The target is the dinitrogenase iron-molybdenum cofactor biosynthesis protein from Nitratidesulfovibrio, or possibly one domain of it. The site considered here is a surface where strands, helices and loops meet, and the binder is a nanobody of 113 residues. All the complexes described are computer models, and every outcome is a prediction drawn from them rather than a measurement.

Target sequence: MNAHVCLACIEDRLATLLETAAELRCVRMIGGVPAERTVLPVPDGGPAPLIDVLSRHGVSLLVCGGIRPCWRSTVEMAGIAVLPWLSGSEADVLSALVRGRPDALAMPGCRPLSGRGGGPRRGGPCNTTDAGCLRRRRRNAGE

Starting nanobody: QVQLVESGGGLVQPGRSLRLSCAASGYSGFISRMAWYRQAPGKQRELVASISFLGLPDYADSVKGRFTISRDNGKNTVYLQMNSLKPEDTAVYYCNVDEENYWGQGTQVTVSS

The two are predicted to dock like this:
Amino acid sequence: MNAHVCLACIEDRLATLLETAAELRCVRMIGGVPAERTVLPVPDGGPAPLIDVLSRHGVSLLVCGGIRPCWRSTVEMAGIAVLPWLSGSEADVLSALVRGRPDALAMPGCRPLSGRGGGPRRGGPCNTTDAGCLRRRRRNAGE
Amino acid sequence: QVQLVESGGGLVQPGRSLRLSCAASGYSGFISRMAWYRQAPGKQRELVASISFLGLPDYADSVKGRFTISRDNGKNTVYLQMNSLKPEDTAVYYCNVDEENYWGQGTQVTVSS
């Protein structure tokens, strides 16, 4: 089984928030072993350019820290699974995925509870509604 | 709401093959493990096979070498290829995600002469 996993990072660690990531560390996993690595810049302009980059590289899973619910939903609707609210190095993440225990890297208060599922009725402190889903760019104000 | 929909069961002769599939409809997000369980009448439900997101399988001893589990992460679908079927494989087969206590209707597999 091949899986192409992309980690949103600062240096060798997951960025605390997806929008602060400096690079995408993409790893092709074959039989649970890293086979190919690619480092890509994080595109500007919201979830659509990010989805374009991830899709072009055949990414099946995006691993990140904090993510706004509307970004998560948009990426997932494009057919890319999102594993959010984790912390740790690239090595920690890949090891946890191989062991089938990504919950071991969940940020405090973000571990799934009994009865958890991936459906629209997910509970937990990190699954809040994001009213700011239609993000506006404010580039000319700070330049 | 997440729903699990199993399919592919049927009545077959010993030694034949069947392929089961299960889609986690209404599910949006990461599924760490997908699994097949089976339950024969009057018996407890037992694990048959499981597979991680990375495609690393695990099998019950009674099915090793005969059954193959696989998954399609893009469709949140898990499959069970069952070869060399035996009468003792007769059961209702259920899929499961992330070891949650949530079950679909299952699909009946009957292996009989």

Residues are numbered sequentially along each chain, not by an antibody scheme. At the start, the binder's CDR1 lays Phe30 against target Leu61, Leu83 and Pro102, while its Ser32 touches that proline and hydrogen-bonds to the backbone of target Gly100. In CDR2, Phe53 meets target Leu61 and Ala81, Leu54 meets Met29, Leu97 and Val98, and Leu56 meets Gly31, Gly32 and Val98. Framework Arg71 rests against target Met1, and Glu100 of CDR3 against target Arg116. Every substitution is made in the binder, on the best design so far, and judged against that design.

## Round 1: positions 28 and 30

Ser28→His/Phe30→Val is predicted to bind worse. Of the phenyl ring's partners, target Leu61, Leu83 and Pro102, valine keeps only Leu83, and His28 finds no lasting partner. The binder moves, and its Ser32 loses the hydrogen bond to target Gly100. Valine is probably too short to span this nonpolar patch, though the histidine may also contribute. Neither substitution is kept.

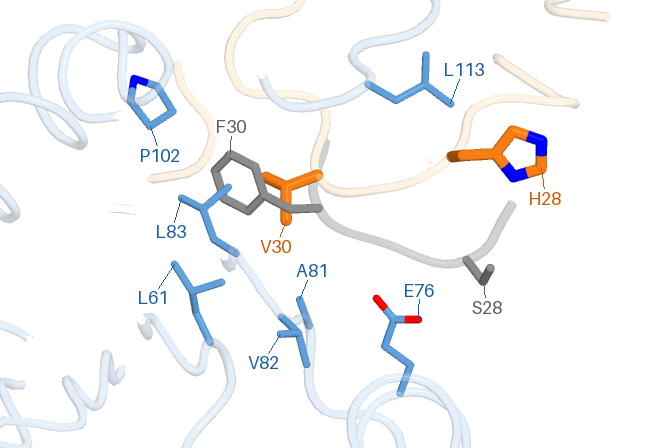
Phe30→Val and Ser28→His near target Leu61, Glu76, Leu83 and Pro102, with old side chains in gray, new ones in orange and target residues in blue. The close-ups each come from a single predicted structure, whose polar contacts are dashed; a bond that most other predictions lack is treated as absent in the text.

## Round 2: positions 53 and 100

Phe53→Ile/Glu100→Ser is also predicted to bind worse and is dropped. Ile53 retains target Leu61 but not Ala81, and Ser100 no longer reaches target Arg116. The nanobody settles differently, gaining contacts with target Arg72, Pro84 and Leu86. However, its Phe30 leaves target Leu61, its Leu54 leaves Val98, and its Ser32 hydrogen bond breaks. The new contacts apparently do not make up for the old.

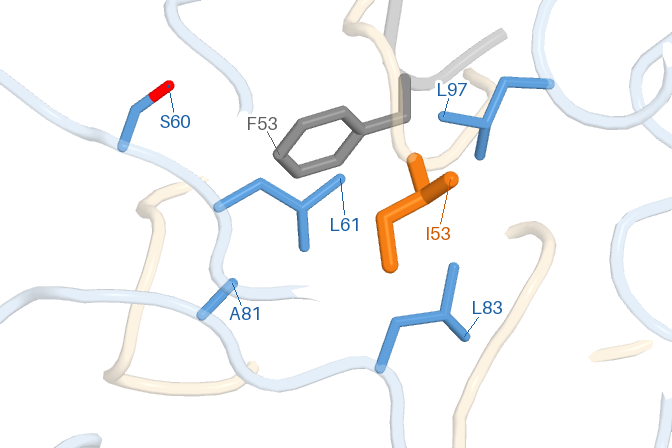
Phe53→Ile beside target Leu61, Ala81 and Leu83.

## Round 3: position 100

Glu100→Thr leaves predicted binding about the same, and glutamate stays. Threonine gives up the contact with target Arg116 and forms no stable replacement, so that contact seems to matter little here. This casts suspicion on Ile53 in the previous round, although serine at position 100 is not tested alone.

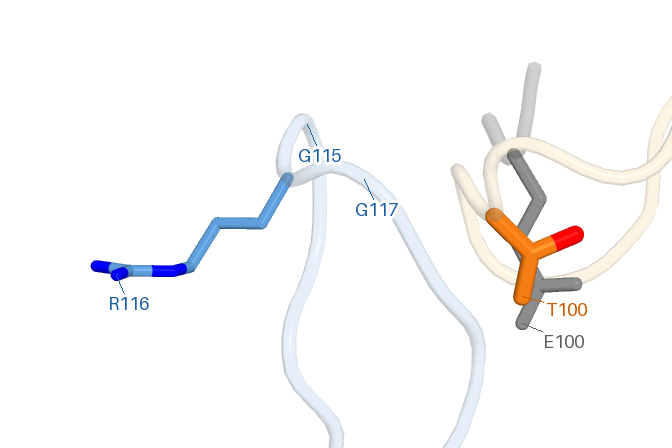
Glu100→Thr beside target Gly115, Arg116 and Gly117.

## Round 4: position 55

Gly55→Leu makes no appreciable difference to predicted binding and is not adopted. Where the CDR2 glycine only grazes target Met1, leucine lies against Met1 and Asn2, and the binder repositions. Chain ends are often mobile, which may be why extra contact there brings no gain.

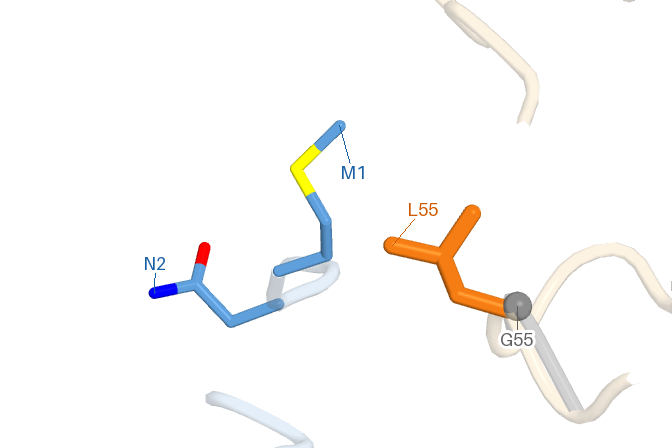
Gly55→Leu beside target Met1 and Asn2.

## Round 5: position 56

With Leu56→Arg, the nanobody is predicted to bind worse. Arginine still touches target Val98 but loses Gly31 and Gly32. Its long, charged side chain gains no salt bridge and seems poorly suited to this uncharged spot, so leucine remains.

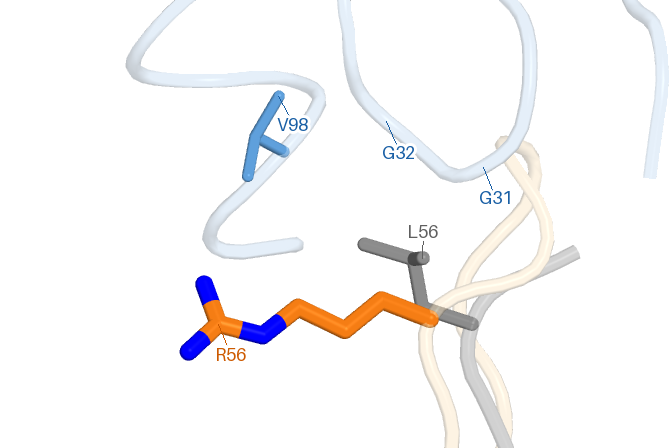
Leu56→Arg beside target Gly31, Gly32 and Val98.

## Round 6: positions 32 and 56

Ser32→Ala/Leu56→Gly is predicted to bind better and becomes the best design so far. Ala32 cannot make serine's hydrogen bond, but its methyl group nestles among target Gly100, Pro102 and Leu113. Gly56 gives up nearly all of leucine's contacts.

Elsewhere, binder Phe30 now reaches target Leu113, while binder Arg33 and Ser52 hydrogen-bond to the backbones of target Arg99 and Val98, respectively. The smaller residues may let both loops sit closer, but neither can be credited separately.

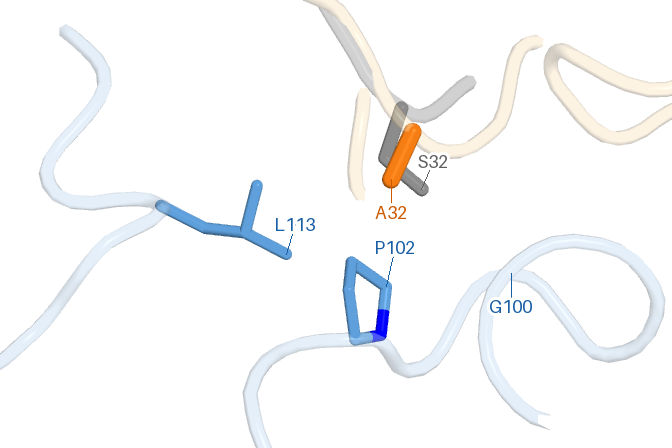
Ser32→Ala among target Gly100, Pro102 and Leu113.

## Round 7: position 55

Gly55→Tyr is predicted to bind far worse and is discarded. Glycine lies just within reach of target Met1, Gly31 and Gly32, whereas the tyrosine variant yields no reliable model of the complex. The rigid ring may not fit where leucine was tolerated, though that earlier test used the starting design.

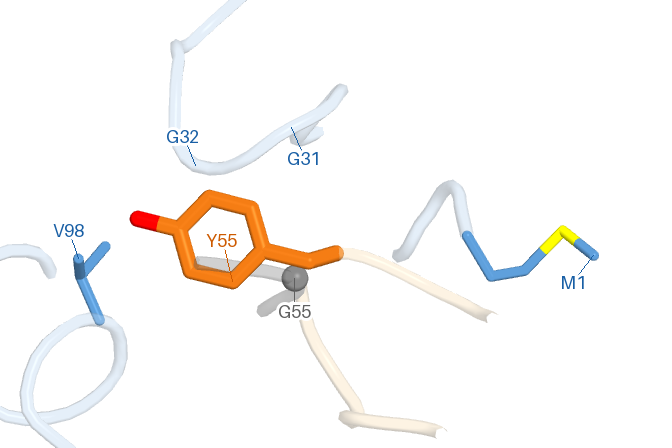
Gly55→Tyr near target Met1, Gly31, Gly32 and Val98.

## Round 8: positions 28 and 101

The pair Ser28→Gly/Asn101→Tyr is predicted to bind worse and is not retained. Gly28 gains a backbone hydrogen bond to target Arg72, which serine only brushes, but binder Ala32 loses target Leu113. Position 101 in CDR3 has no consistent partner before or after. A more flexible CDR1 could be responsible, but the contacts do not settle the matter.

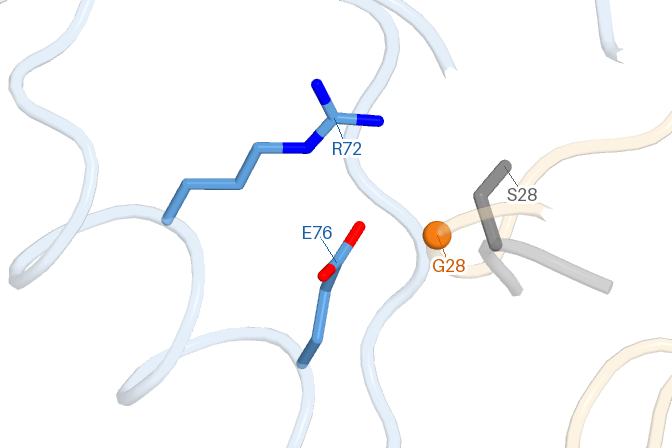
Ser28→Gly beside target Arg72 and Glu76.

## Round 9: positions 27 and 52

Tyr27→Phe/Ser52→Met is predicted to bind far worse and is set aside. Phe27 sits more firmly against target Gly115, but methionine cannot reproduce the hydrogen bonds from Ser52 to the backbone of target Leu97 and Val98. Binder Ala32 also loses target Leu113, and the hydrogen bonds from binder Arg33 to target Arg99 and from the Leu54 backbone to target Gly32 disappear. Losing the serine is the likelier cause, since it seems to hold CDR2 against the target's helix.

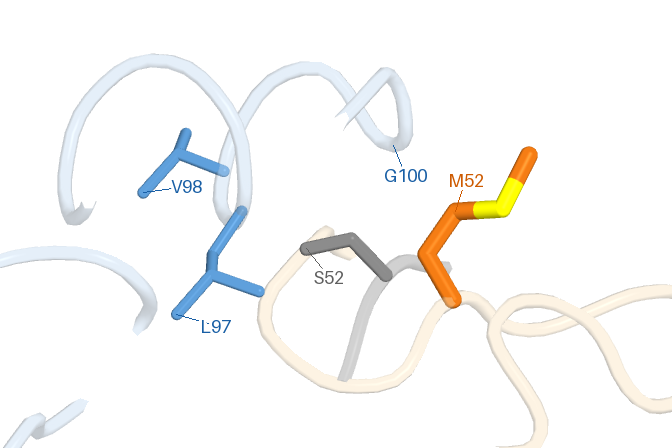
Ser52→Met beside target Leu97, Val98 and Gly100.

## Round 10: position 33

Arg33→Leu is predicted to bind better and is carried forward. This CDR1 position trades a hydrogen bond to the backbone of target Arg99 for nonpolar contact with target Gly100. Glycine leaves its backbone open to close approach, and covering it with leucine plausibly costs less than confining a flexible, positive side chain near the target's own arginines.

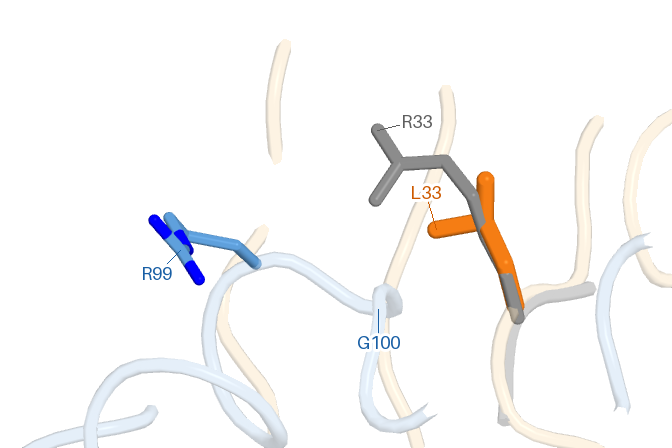
Arg33→Leu beside target Arg99 and Gly100.

## Round 11: positions 52 and 56

For Ser52→Thr/Gly56→Phe, the prediction is worse binding, and both are dropped. Threonine has a hydroxyl too, yet it lies against target Gly100 without serine's hydrogen bonds. Phe56 adds contact with target Gly32 and Val98, but binder Leu54 loses target Val5 and its backbone bond to target Gly32, and binder Ala32 leaves target Gly100. Either larger side chain could be crowding CDR2 out of place.

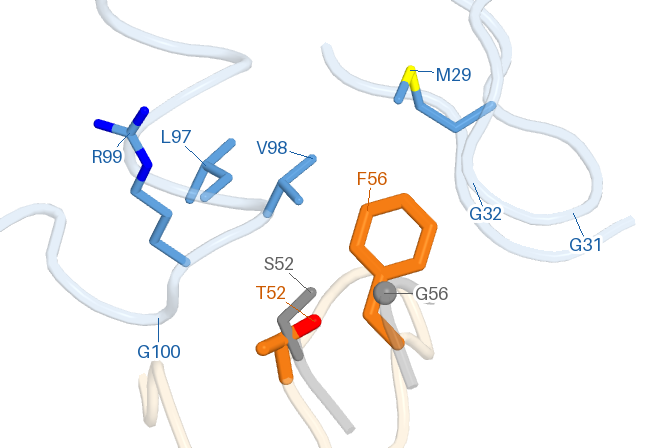
Ser52→Thr and Gly56→Phe near target Gly32, Leu97, Val98 and Gly100.

## Round 12: position 52

Ser52→Val alone is predicted to bind far worse, so serine stays. Valine touches target Gly100, the hydrogen bonds to target Leu97 and Val98 vanish, and the binder is displaced. Backbone carbonyls near the end of a helix often need an outside donor. Taken with the threonine variant, this suggests that the position needs both a hydroxyl and a small, unbranched shape.

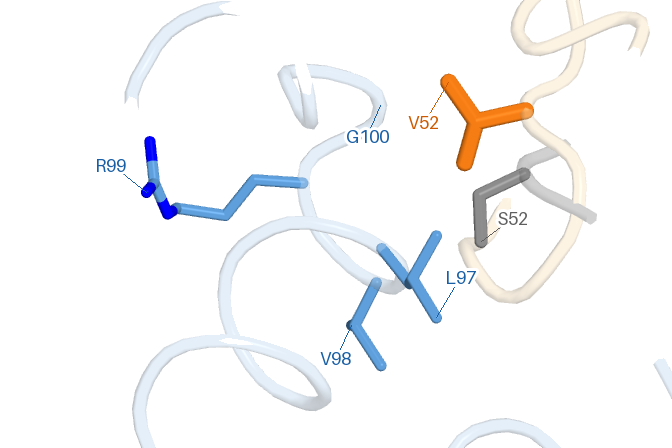
Ser52→Val beside target Leu97, Val98 and Gly100.

## Round 13: positions 28 and 98

Ser28→Gln/Asp98→Tyr is predicted to bind far worse and goes no further. Beforehand, Ser28 only skims target Glu76 and the CDR3 aspartate has no regular partner. Afterwards, the complex cannot be modelled with confidence. The contacts offer no explanation, though a change in loop shape is possible.

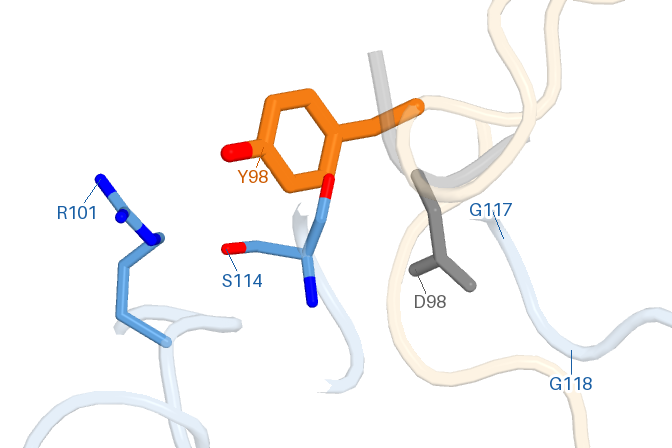
Asp98→Tyr, with the variant laid onto the earlier design's pose, near target Arg101, Ser114, Gly117 and Gly118.

## Round 14: positions 53 and 56

Phe53→Tyr/Gly56→Val is predicted to bind better and becomes the best design so far. Tyrosine keeps the ring against target Leu61 and adds a hydrogen bond to target Ser60, while valine supplies a compact nonpolar partner for target Val98. Binder Ser52 loses its packing against that valine, though not its hydrogen bond, and binder Leu54 loses target Val5. Both substitutions add a plausible interaction, and their shares of the gain are unknown.

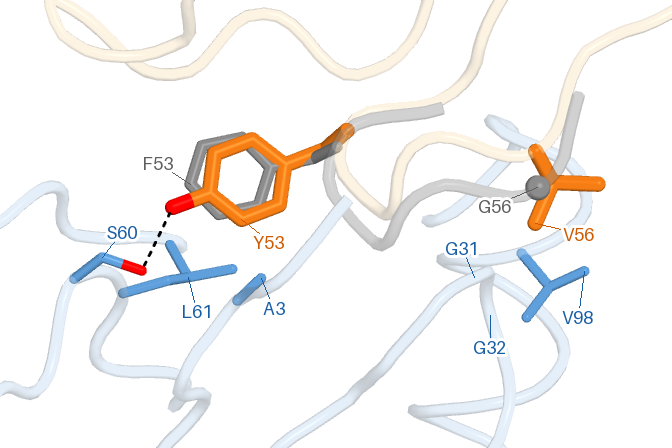
Phe53→Tyr and Gly56→Val near target Ser60, Leu61 and Val98.

## Round 15: position 54

Leu54→Gln is predicted to bind far worse, and leucine is retained. It occupies a hydrophobic patch formed by target Met29, Leu97 and Val98, and with glutamine no dependable binding arrangement emerges. The two side chains are similar in size, so the likely difficulty is burying a polar amide among nonpolar groups.

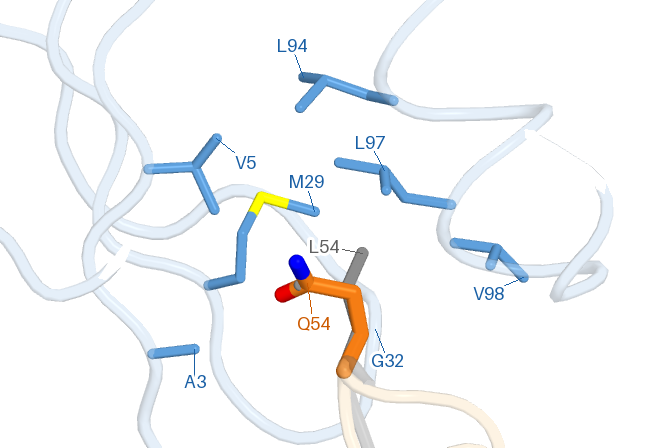
Leu54→Gln, with the variant laid onto the earlier design's pose, near target Met29, Leu94, Leu97 and Val98.

## Round 16: positions 30 and 53

The combination Phe30→Ile/Tyr53→Leu is predicted to bind far worse and is rejected. Ile30 keeps target Leu83 and gains Ala81 and a backbone hydrogen bond to Ser114, but abandons Leu61, Leu97 and Leu113. Leu53 loses the hydrogen bond to target Ser60 and hardly reaches Leu61. Both replacements are hydrophobic, so the breadth of the rings and the tyrosine hydroxyl are probably what is missed.

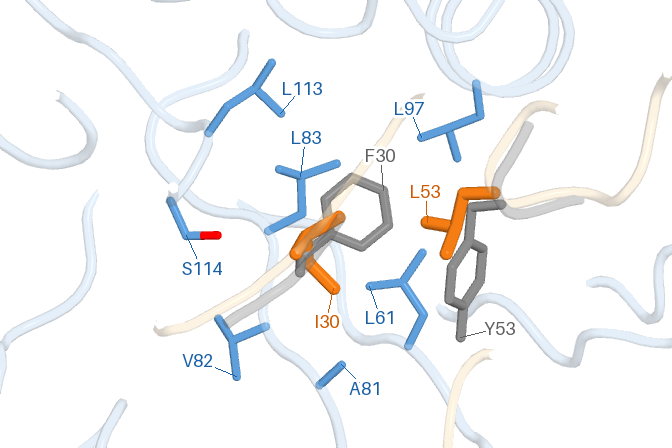
Phe30→Ile and Tyr53→Leu near target Leu61, Ala81, Leu83, Leu97 and Leu113.

## Round 17: positions 30 and 52

Phe30→Pro/Ser52→Tyr is predicted to bind far worse and is not kept. The nanobody takes up a different position, with Pro30 against target Glu76, Gly79, Ile80 and Ala81 and its backbone bonded to Arg116. Tyr52 loses serine's hydrogen bond and lies against target Leu83, Gly100 and Pro102. Other new contacts form, but binder Ala32 leaves target Pro102, and binder Tyr53 leaves Ser60 and Leu61. The rearranged interface seems a poor exchange for the original fit.

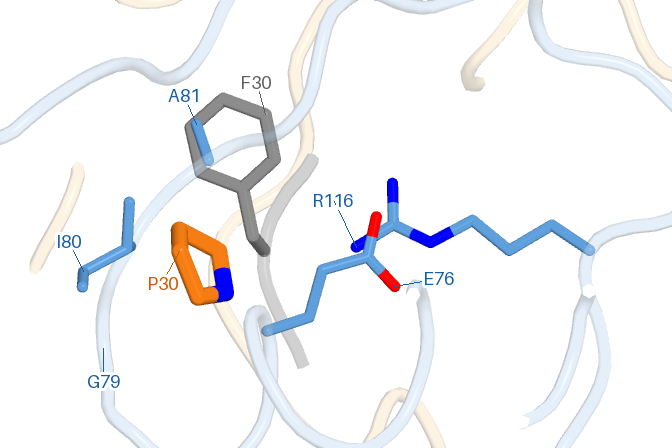
Phe30→Pro, with the old binder laid onto the new pose, near target Glu76, Gly79, Ile80, Ala81 and Arg116.

## Round 18: positions 32 and 56

Ala32→Ser/Val56→Gly is predicted to bind worse and is dropped. Serine regains its hydrogen bond to target Gly100, but both it and binder Phe30 lose target Leu113, and Gly56 scarcely reaches target Val98. Contact with Leu113 thus follows alanine here and in round 6, with Gly56 present in both variants. That points toward alanine as helpful, although removing the valine may also cost something.

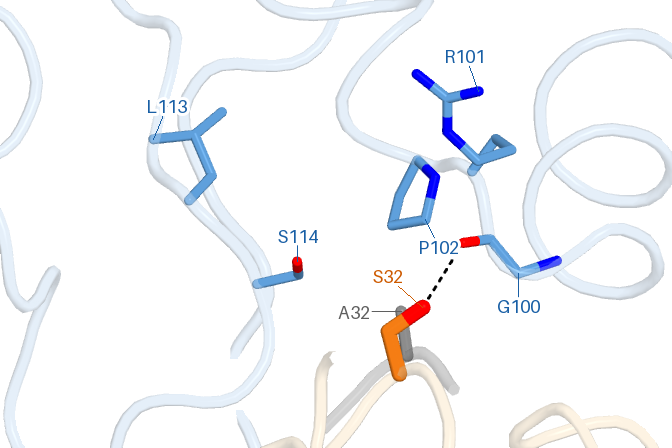
Ala32→Ser beside target Gly100, Pro102 and Leu113.

## What the target asks of a binder

The best design overall is that of round 14, which differs from the start by Ser32→Ala/Arg33→Leu/Phe53→Tyr/Leu56→Val. It is predicted to bind far better than the starting nanobody, and its interface is modelled with confidence.

Final nanobody: QVQLVESGGGLVQPGRSLRLSCAASGYSGFIALMAWYRQAPGKQRELVASISYLGVPDYADSVKGRFTISRDNGKNTVYLQMNSLKPEDTAVYYCNVDEENYWGQGTQVTVSS

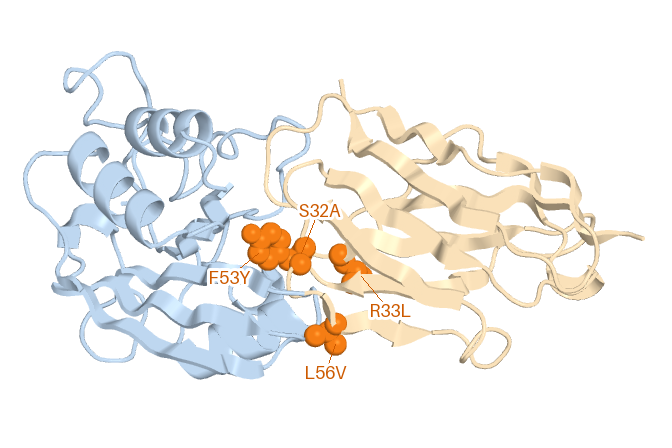
The whole final complex, with the target in pale blue, the binder in pale orange and side chains that differ from the start as orange spheres.

The predictions favor an interface carried by CDR1 and CDR2. In CDR1, they favor an aromatic ring at position 30 across target Leu61, Leu83, Leu97 and Leu113, a small nonpolar residue at 32 beside target Pro102, and leucine rather than arginine at 33 over target Gly100. In CDR2, they favor serine at 52 to bond with the backbone of target Val98, tyrosine at 53 for target Ser60 and Leu61, leucine at 54 for the hydrophobic patch around target Met29, and a compact valine at 56. The evidence for positions 30, 32, 53 and the valine at 56 comes from paired substitutions and is less direct.

At the rim, binder Glu99 and Glu100 form salt bridges with target Arg101 and Arg116 in the final model, although Glu100 was replaceable in the starting design. The predictions disfavor enlarging position 52, placing a polar amide at 54, tyrosine at 55 or arginine at 56, and trading the rings at 30 and 53 for smaller aliphatic side chains. They reward a close nonpolar fit held by well-placed hydrogen bonds, rather than added contact for its own sake.